# Designing an antibody Fv against a blue copper domain protein

The target is a blue (type 1) copper domain-containing protein from a Gammaproteobacteria bacterium.

Target sequence: MKKTTQLLGIFLGAVWLNLAAAGNDVVNVEELDIEYAPDAITLQLGQTLHLVNKDPFFHNSRISVLKADGSEGTVVMKAKKELPNDETDFKFTKTGKYKIRCMVHDGMTAVVTVTK

Starting heavy and light chains, each numbered sequentially: VH: QVQLQQSDAELVKPGASVKISCKASGYTLKSISMHWAKQKPEQGLEWIGYIQSSGSIIKYNEKFKGKATLTADKSSSTAYMQLNSLTSEDSAVYFCKRISFSHWGQGTTLTVSS VL: DIQMTQSPASLSVSVGETVTITCRASENIDNELAWYQQKQGKSPQLLVYAASRLADGVPSRFSGSGSGTQYSLKINSLQSEDFGSYYCQHMGPYTSTFGGGTRLEIK

A model of the two together, with the target as the first chain:
Amino acid sequence: MKKTTQLLGIFLGAVWLNLAAAGNDVVNVEELDIEYAPDAITLQLGQTLHLVNKDPFFHNSRISVLKADGSEGTVVMKAKKELPNDETDFKFTKTGKYKIRCMVHDGMTAVVTVTK
Amino acid sequence: QVQLQQSDAELVKPGASVKISCKASGYTLKSISMHWAKQKPEQGLEWIGYIQSSGSIIKYNEKFKGKATLTADKSSSTAYMQLNSLTSEDSAVYFCKRISFSHWGQGTTLTVSS
Amino acid sequence: DIQMTQSPASLSVSVGETVTITCRASENIDNELAWYQQKQGKSPQLLVYAASRLADGVPSRFSGSGSGTQYSLKINSLQSEDFGSYYCQHMGPYTSTFGGGTRLEIK
């Protein structure tokens, strides 16, 4: 089973290749340098979002519905304290767009597009 | 390979200001977030502050408020630290580092002398 | 603000000895602690993060331990290249503090 280190600093291409080549049921996102990597994510229903805190301090990722006007709607994953190296798995139940936000660090966000 | 390249050593007079740069290279930027530290000769490290490159988060060690000003320019992949009203106590090596642990700049030596 | 108290300030030891360096935080820091080695005239290099995780490429003779307010770096069977200065750092989501440092010298 490949680790997130297989991304090897490969930009969009590594993330892209992992999704296409592996047919993975897991999509990996790292929390590093107060950013989500990648910060634009596409999932199919049934896939698992896997977050790993790679920073030396805690994060508080929350996931909410992203409305058409850019505002955040219903929370689908509540924030919890994510210590260094903690992992968080989440599965979406509906298609649409969602926003991941760290509740500690302003500007730390990502967008998830969930398709069938 | 990711590197942080700091500006060259500075020799300046008391009362002047200096602006130290820290340029990230080896990747396409999404964001530049940076800690800064001071080290006087034969002494320990002091944390100065950090900046998230969007400019929305800037934090300072209380000791350095009014002395240091942190800025960042995402388009040039460069973080900056300005030091004002320089005295001999400001003579030191100044480091930038990523918020993550893995990348430090090479250091910029500042000498404040009459 | 969190205070980091590092000890000892210096040690004079021989190659082959085992060394322990400690850092005490003024409050619980939940393992948000790193250890660095710094050679004369160089930038610090990461040894340990998250209190106990060994950084890539760091020899296994280095180890970190501790929790809460008490943390340690241990160096088993010192090698000649291990002499230099060592620092702990708490890096929280808002602020950071270095320990005072430990100078490790050859006897």

All structures and effects here come from comparing computed predictions, and none is measured.

## CDR-H3 and the light-chain loops

Heavy Ile99 rests against target Asp33, Ile34 and Phe57, and light Met91 against target Pro56 and Phe57. After heavy Ile99→Thr + light Met91→Val, how well does the Fv bind?

It is predicted to bind about as well as before, so the starting design remains the template, the best design so far. The pose shifts, and Thr99 hydrogen-bonds to target Asp33 while heavy Ser100 stops doing so. Val91 keeps only target Pro56. Gains and losses may cancel.

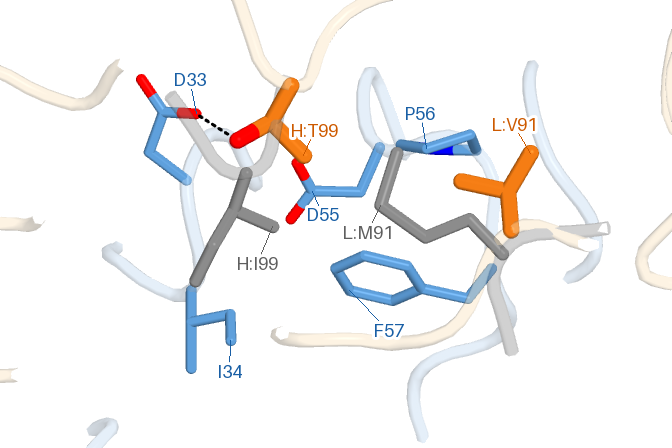
Heavy Ile99→Thr + light Met91→Val near target Asp33, Pro56 and Phe57, with old side chains gray, new ones orange and target residues blue. In every panel, a dashed line is a polar contact in that particular model; the text goes by what most predictions agree on, which may be fewer bonds.

Light Asp30 forms a salt bridge with target Lys81, and light Ala50 touches target Pro84. Does light Asp30→Trp + Ala50→Trp retain, exceed or fall short of the template's binding?

It retains the predicted binding, and the template stays. In a shifted pose, Trp50 spreads over target Phe57, Leu83 and Pro84, while Trp30 finds no lasting partner. The extra nonpolar contact may offset the lost salt bridge.

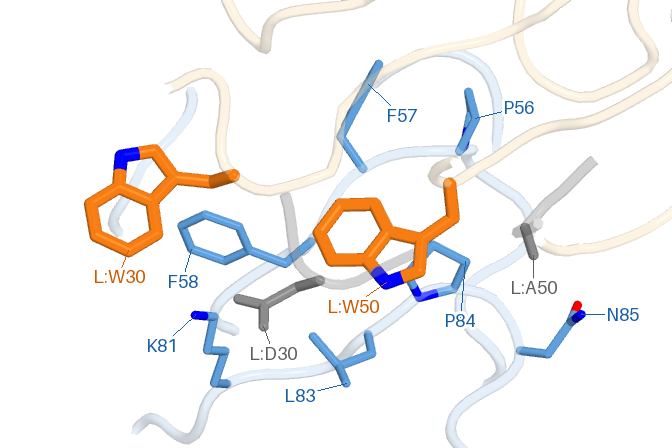
Light Asp30→Trp + Ala50→Trp near target Phe57, Lys81, Leu83 and Pro84.

Light Glu32 lies against target Phe57 and Phe58 and hydrogen-bonds to the latter's backbone. Heavy Ile99 touches target Asp33, Ile34 and Phe57. How does heavy Ile99→Ala + light Glu32→Leu alter recognition?

Predicted recognition is essentially unchanged, and neither substitution is kept. Ala99 still reaches target Ile34 and Phe57. Leu32 gives up the hydrogen bond but keeps both phenylalanines and adds target Pro84, suggesting that this patch accepts a nonpolar partner.

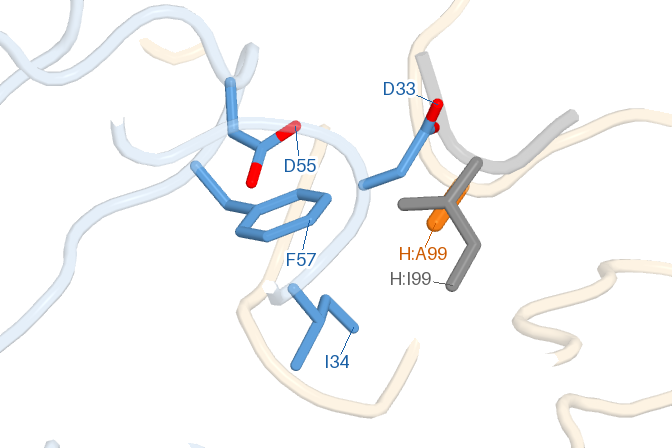
Heavy Ile99→Ala near target Asp33, Ile34 and Phe57.

Light Met91 leans on target Pro56 and Phe57. How does light Met91→Pro alone fare against the template?

It fares better in the prediction and becomes the template. Pro91 touches the same two residues, while heavy Ile99 gains target Pro56, heavy Phe101 gains target Lys54, and two contacts elsewhere lapse. Proline restricts the backbone, so it may hold CDR-L3 in a shape that suits this nonpolar patch.

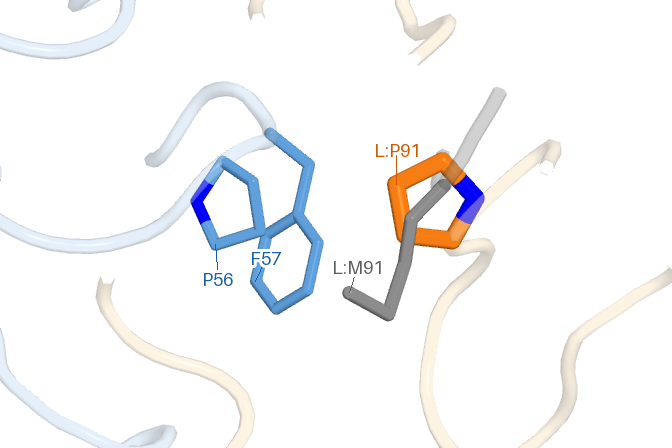
Light Met91→Pro beside target Pro56 and Phe57.

## The rim and the loops around target Asp33

Heavy Lys30 now only grazes target Asp39. Light Tyr49, a framework residue, sits against target Pro84 and hydrogen-bonds to target Asn85. Could heavy Lys30→Arg + light Tyr49→Ser boost binding?

No, predicted binding falls, and the pair is dropped. No reliable pose emerges, so new contacts cannot be read. Serine has a hydroxyl but lacks tyrosine's ring and reach, a plausible cost that this trial cannot separate from the arginine's effect.

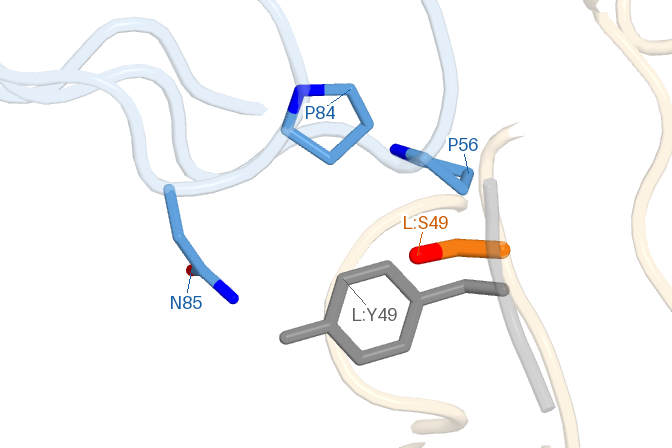
Light Tyr49→Ser near target Pro56, Pro84 and Asn85.

Heavy Arg98 lies against target Asp33 and forms a salt bridge with it. Is heavy Arg98→Leu harmful or helpful to the complex?

It is predicted to be roughly neutral, and arginine stays. Leu98 has no consistent target contact, and heavy Ser100 loses its bonds to target Asp33. Heavy Ser33, however, gains a hydrogen bond to that aspartate. Such a change of partners may explain why the salt bridge is dispensable.

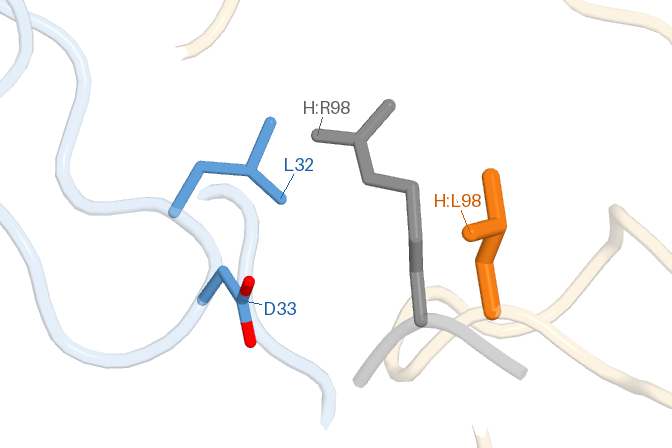
Heavy Arg98→Leu near target Leu32 and Asp33.

Heavy Ser100 touches target Leu32 and hydrogen-bonds to target Asp33 through both backbone and side chain. Heavy Phe101 touches target Lys54. After heavy Ser100→Leu + Phe101→Gly, how well does the Fv bind?

It is predicted to bind less well, so the template stands. Leu100 merely brushes target Lys54, Asp55 and Pro56, and Gly101 holds no contact. Removing a hydroxyl and an aromatic ring together probably loosens CDR-H3's grip, though their shares are unknown.

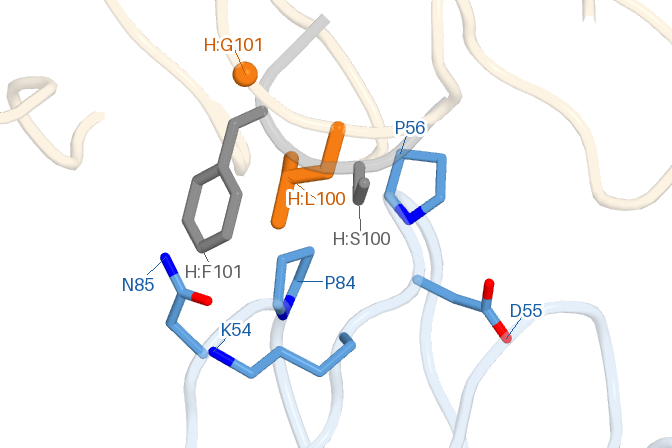
Heavy Ser100→Leu + Phe101→Gly near target Lys54, Asp55 and Pro56, with the old binder laid onto the new pose.

Heavy Ser33 touches target Asp33, and light Tyr49 engages target Pro84 and Asn85. Does heavy Ser33→Asn + light Tyr49→His retain, exceed or fall short of the template's binding?

It falls far short in the prediction and is discarded. Again, no pose can be trusted. Asparagine may crowd a site that suits serine, or histidine may be too short to replace tyrosine, but no contacts are available to decide.

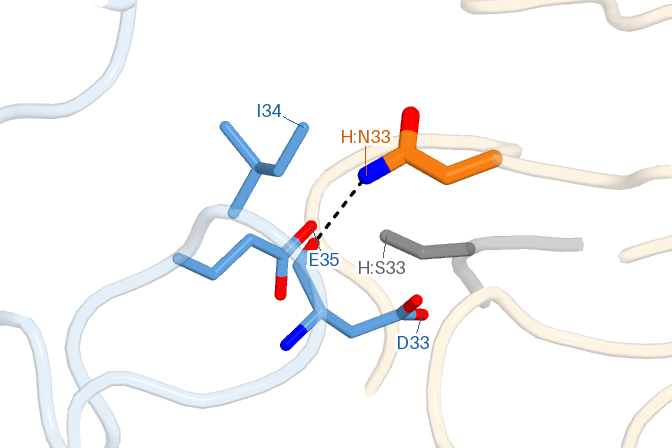
Heavy Ser33→Asn near target Asp33, Ile34 and Glu35.

Heavy Gly55 has no stable target contact. Heavy Ile99 touches target Asp33, Ile34, Pro56 and Phe57, and its backbone hydrogen-bonds to that aspartate. How does heavy Gly55→Leu + Ile99→Thr alter recognition?

Predicted recognition improves, and both substitutions enter the template. Leu55 reaches target Gly107, while Thr99 keeps the backbone bond and its contacts with target Asp33 and Phe57. Heavy Phe101 adds target Asp55 and Pro56. CDR-H3 may be seated better, but neither substitution can claim the gain alone.

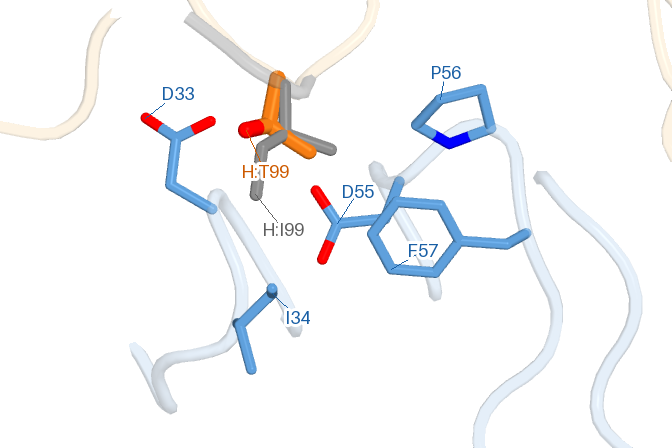
Heavy Ile99→Thr near target Asp33, Ile34, Pro56 and Phe57.

## CDR-L3 and the heavy-chain loops

Light Pro91 now rests on target Pro56. How does light Pro91→Lys fare against the template?

It fares far worse in the prediction, so proline stays. Lys91 still touches target Pro56, and heavy Ser31 loses its hydrogen bond to target Glu35. These small differences hardly explain so large a drop. Possibly a flexible, charged side chain suits this nonpolar spot poorly and leaves the loop less constrained.

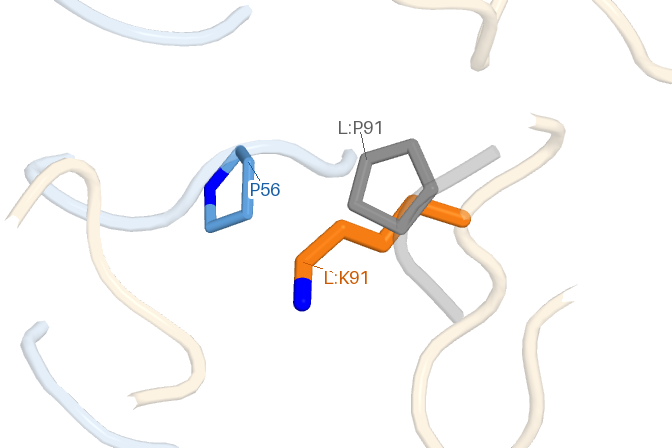
Light Pro91→Lys beside target Pro56.

Heavy Leu55 touches target Gly107. Could heavy Leu55→Val boost binding?

No, predicted binding stays about level, and leucine remains. The shorter valine makes no steady contact, and heavy Ser33 loses touch with target Asp33. The contact with target Gly107 therefore seems to contribute little, and probably does not explain the earlier gain from heavy Gly55→Leu + Ile99→Thr.

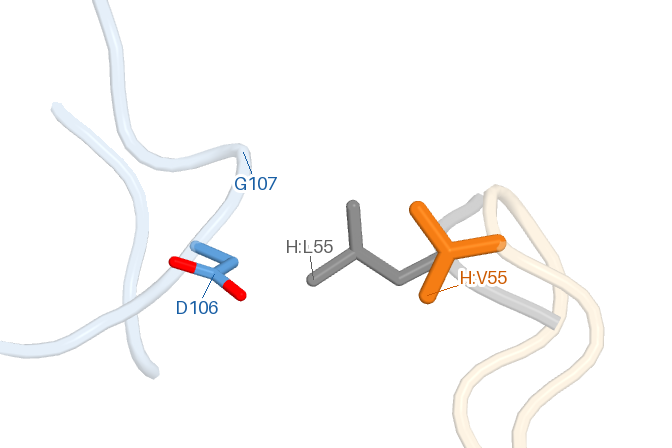
Heavy Leu55→Val near target Asp106 and Gly107.

Heavy Lys30 now lies along target Glu35, bonds to it through its own backbone, and forms a salt bridge with target Asp39. Heavy Ser33 touches target Asp33. Is heavy Lys30→Arg + Ser33→Lys harmful or helpful?

The pair is predicted to be harmful and is set aside. The Fv takes a different pose, with Arg30 against target Ala37 and Lys33 touching target Glu35 and bonding to the backbone of target Gly107. Extra positive charge might seem suited to this acidic stretch, but the longer side chains may not fit the original arrangement.

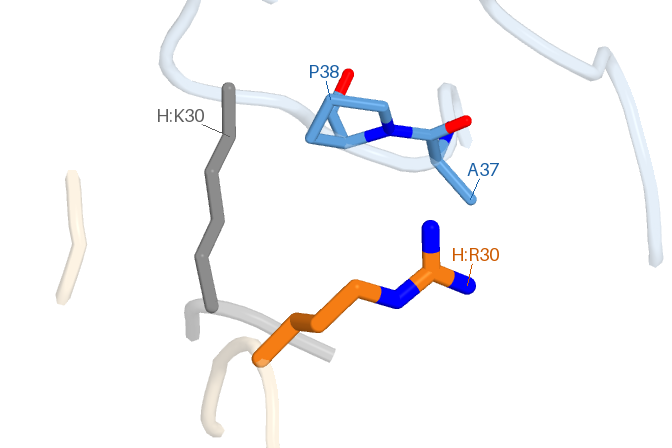
Heavy Lys30→Arg near target Ala37 and Pro38, with the old binder laid onto the new pose.

Light Arg53 touches target Leu83, hydrogen-bonds to the backbone of target Pro84 and forms a salt bridge with target Asp86. Heavy Ser33 touches target Asp33. After heavy Ser33→His + light Arg53→Asn, how well does the Fv bind?

Predicted binding is weaker, and the template is unchanged. His33 hydrogen-bonds to target Glu35 and the backbone of target Asp33, but heavy Ser31 loses its bond to that glutamate. Asn53 scarcely reaches target Asn85. Losing arginine's reach and charge may outweigh whatever histidine adds.

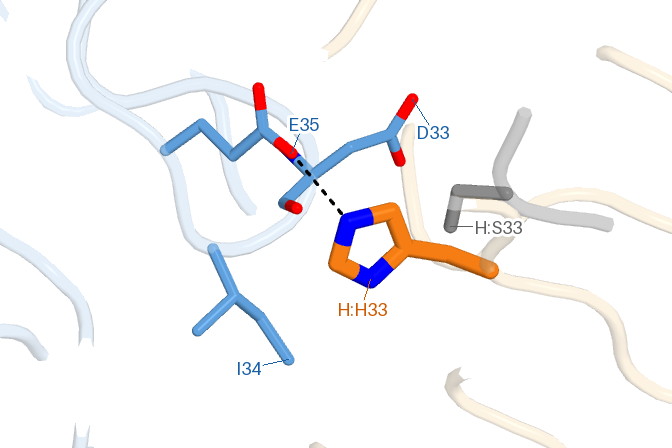
Heavy Ser33→His near target Asp33, Ile34 and Glu35.

Heavy Thr99 touches target Asp33 and Phe57, with a backbone bond to the aspartate, and light Pro91 touches target Pro56. Does heavy Thr99→Leu + light Pro91→Gly retain, exceed or fall short of the template's binding?

It is predicted to fall short and is not kept. Leu99 adds target Ile34 but loses the backbone bond, and Gly91 only skims target Pro56 and Phe57. The result fits a preference for a constrained CDR-L3, although leucine may share the blame.

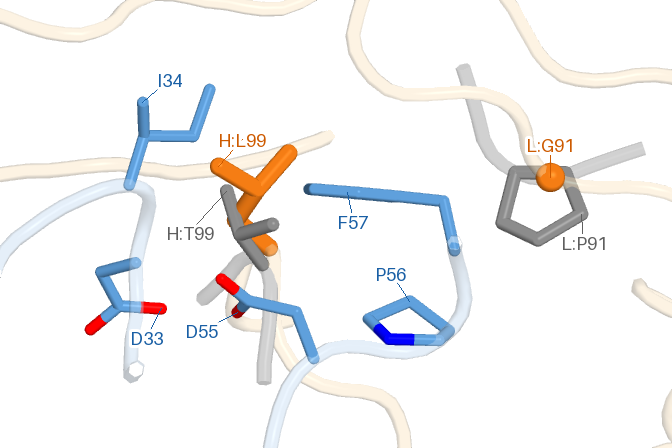
Heavy Thr99→Leu + light Pro91→Gly near target Asp33, Ile34, Pro56 and Phe57.

## The light framework and the surrounding loops

Heavy Lys30 engages target Glu35 and Asp39. Light Tyr49 lies against target Pro84 and Asn85, hydrogen-bonding to the latter. How does heavy Lys30→Arg + light Tyr49→Asn alter recognition?

Predicted recognition worsens, so both are dropped. Arg30 forms salt bridges with both acidic residues and bonds to the backbone of target Tyr36, whereas Asn49 hardly meets target Asn85. Since the arginine looks well accommodated, the missing tyrosine is the likelier cause.

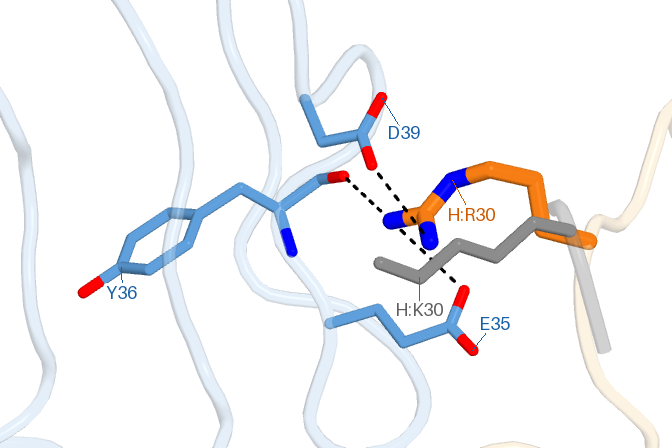
Heavy Lys30→Arg near target Glu35, Tyr36 and Asp39.

With light Tyr49 still against target Pro84 and Asn85, how does light Tyr49→Arg alone fare?

It fares far worse in the prediction, and tyrosine stays. The pose shifts, and Arg49 makes only a glancing contact with target Pro56. This trial isolates the position. Together with the serine, histidine and asparagine variants, it suggests that the site needs tyrosine's combination of a broad ring and a well-placed hydroxyl.

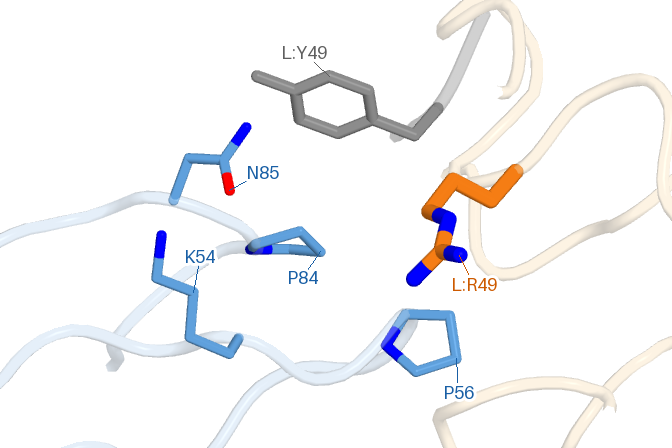
Light Tyr49→Arg near target Pro56, Pro84 and Asn85.

Heavy Ser100 touches target Leu32 and bonds through its backbone to target Asp33. Light Glu32 contacts target Phe57 and Phe58, bonding to the latter's backbone. Could heavy Ser100→His + light Glu32→Met boost binding?

No, binding is expected to stay level, and the template holds. His100 keeps only target Leu32, but heavy Thr99 gains a hydrogen bond to target Asp33, perhaps compensating. Met32, like leucine earlier, trades its hydrogen bond for contact with target Pro84.

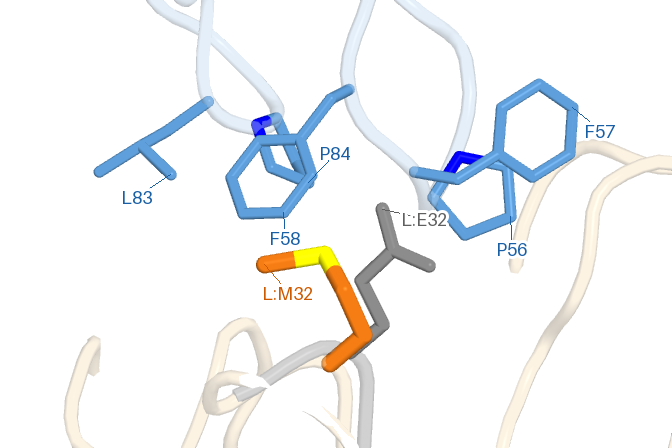
Light Glu32→Met near target Phe57, Phe58 and Pro84.

Heavy Ser31 hydrogen-bonds to target Glu35, while light Ser96 has no regular target contact. Is heavy Ser31→Val + light Ser96→Trp harmful or helpful?

The pair is predicted to be very helpful and becomes the template. Val31 lies against target Glu35 without the hydrogen bond, Trp96 makes no steady target contact, and heavy Leu29 loses target Leu32 and Asp33. The contacts do not explain the gain. Tryptophan might brace the loops from within the Fv, but neither substitution is tested alone.

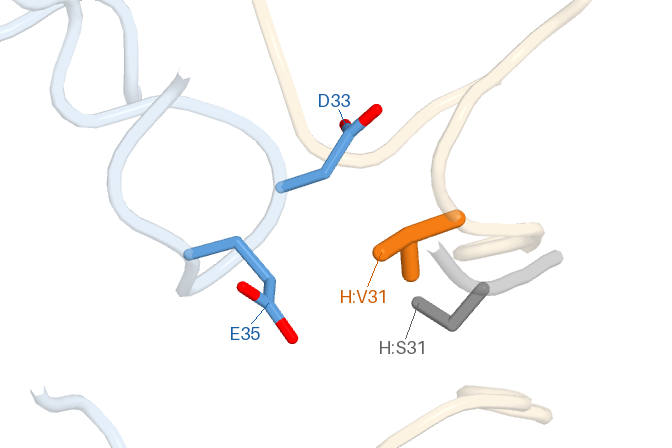
Heavy Ser31→Val near target Asp33 and Glu35.

## What this target wants from a binder

That last template is the best design overall, carrying heavy Ser31→Val + Gly55→Leu + Ile99→Thr and light Met91→Pro + Ser96→Trp. Its interface is confidently modelled, and its predicted binding is far better than at the start.

Final sequences: VH: QVQLQQSDAELVKPGASVKISCKASGYTLKVISMHWAKQKPEQGLEWIGYIQSSLSIIKYNEKFKGKATLTADKSSSTAYMQLNSLTSEDSAVYFCKRTSFSHWGQGTTLTVSS VL: DIQMTQSPASLSVSVGETVTITCRASENIDNELAWYQQKQGKSPQLLVYAASRLADGVPSRFSGSGSGTQYSLKINSLQSEDFGSYYCQHPGPYTWTFGGGTRLEIK

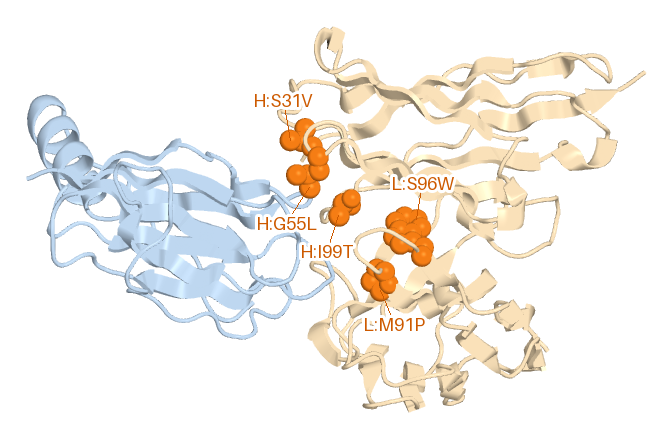
The final complex, with the target pale blue, the binder pale orange and side chains that differ from the start as orange spheres.

The predictions most clearly favor two light-chain residues: a rigid, nonpolar proline at 91 against target Pro56, and tyrosine at 49 against target Pro84 and Asn85. With less certainty, they favor the long, positive light Arg53 reaching target Asp86, and the aromatic heavy Phe101 across target Lys54 to Pro56.

On the acidic stretch, they favor heavy Lys30 between target Glu35 and Asp39, and small polar side chains at heavy 33, 99 and 100 around target Asp33, whose individual bonds appear replaceable. Heavy Val31 and light Trp96 are best kept as a pair. Heavy 55 and 98 tolerate the aliphatic replacements tried, and light 32 appears to accept nonpolar ones.

The predictions argue against lysine at light 91, any tested replacement of light Tyr49, and stripping heavy Ser100 and Phe101 together. Larger residues at heavy 33 and glycine at light 91 also warrant caution, though each appears only alongside another substitution.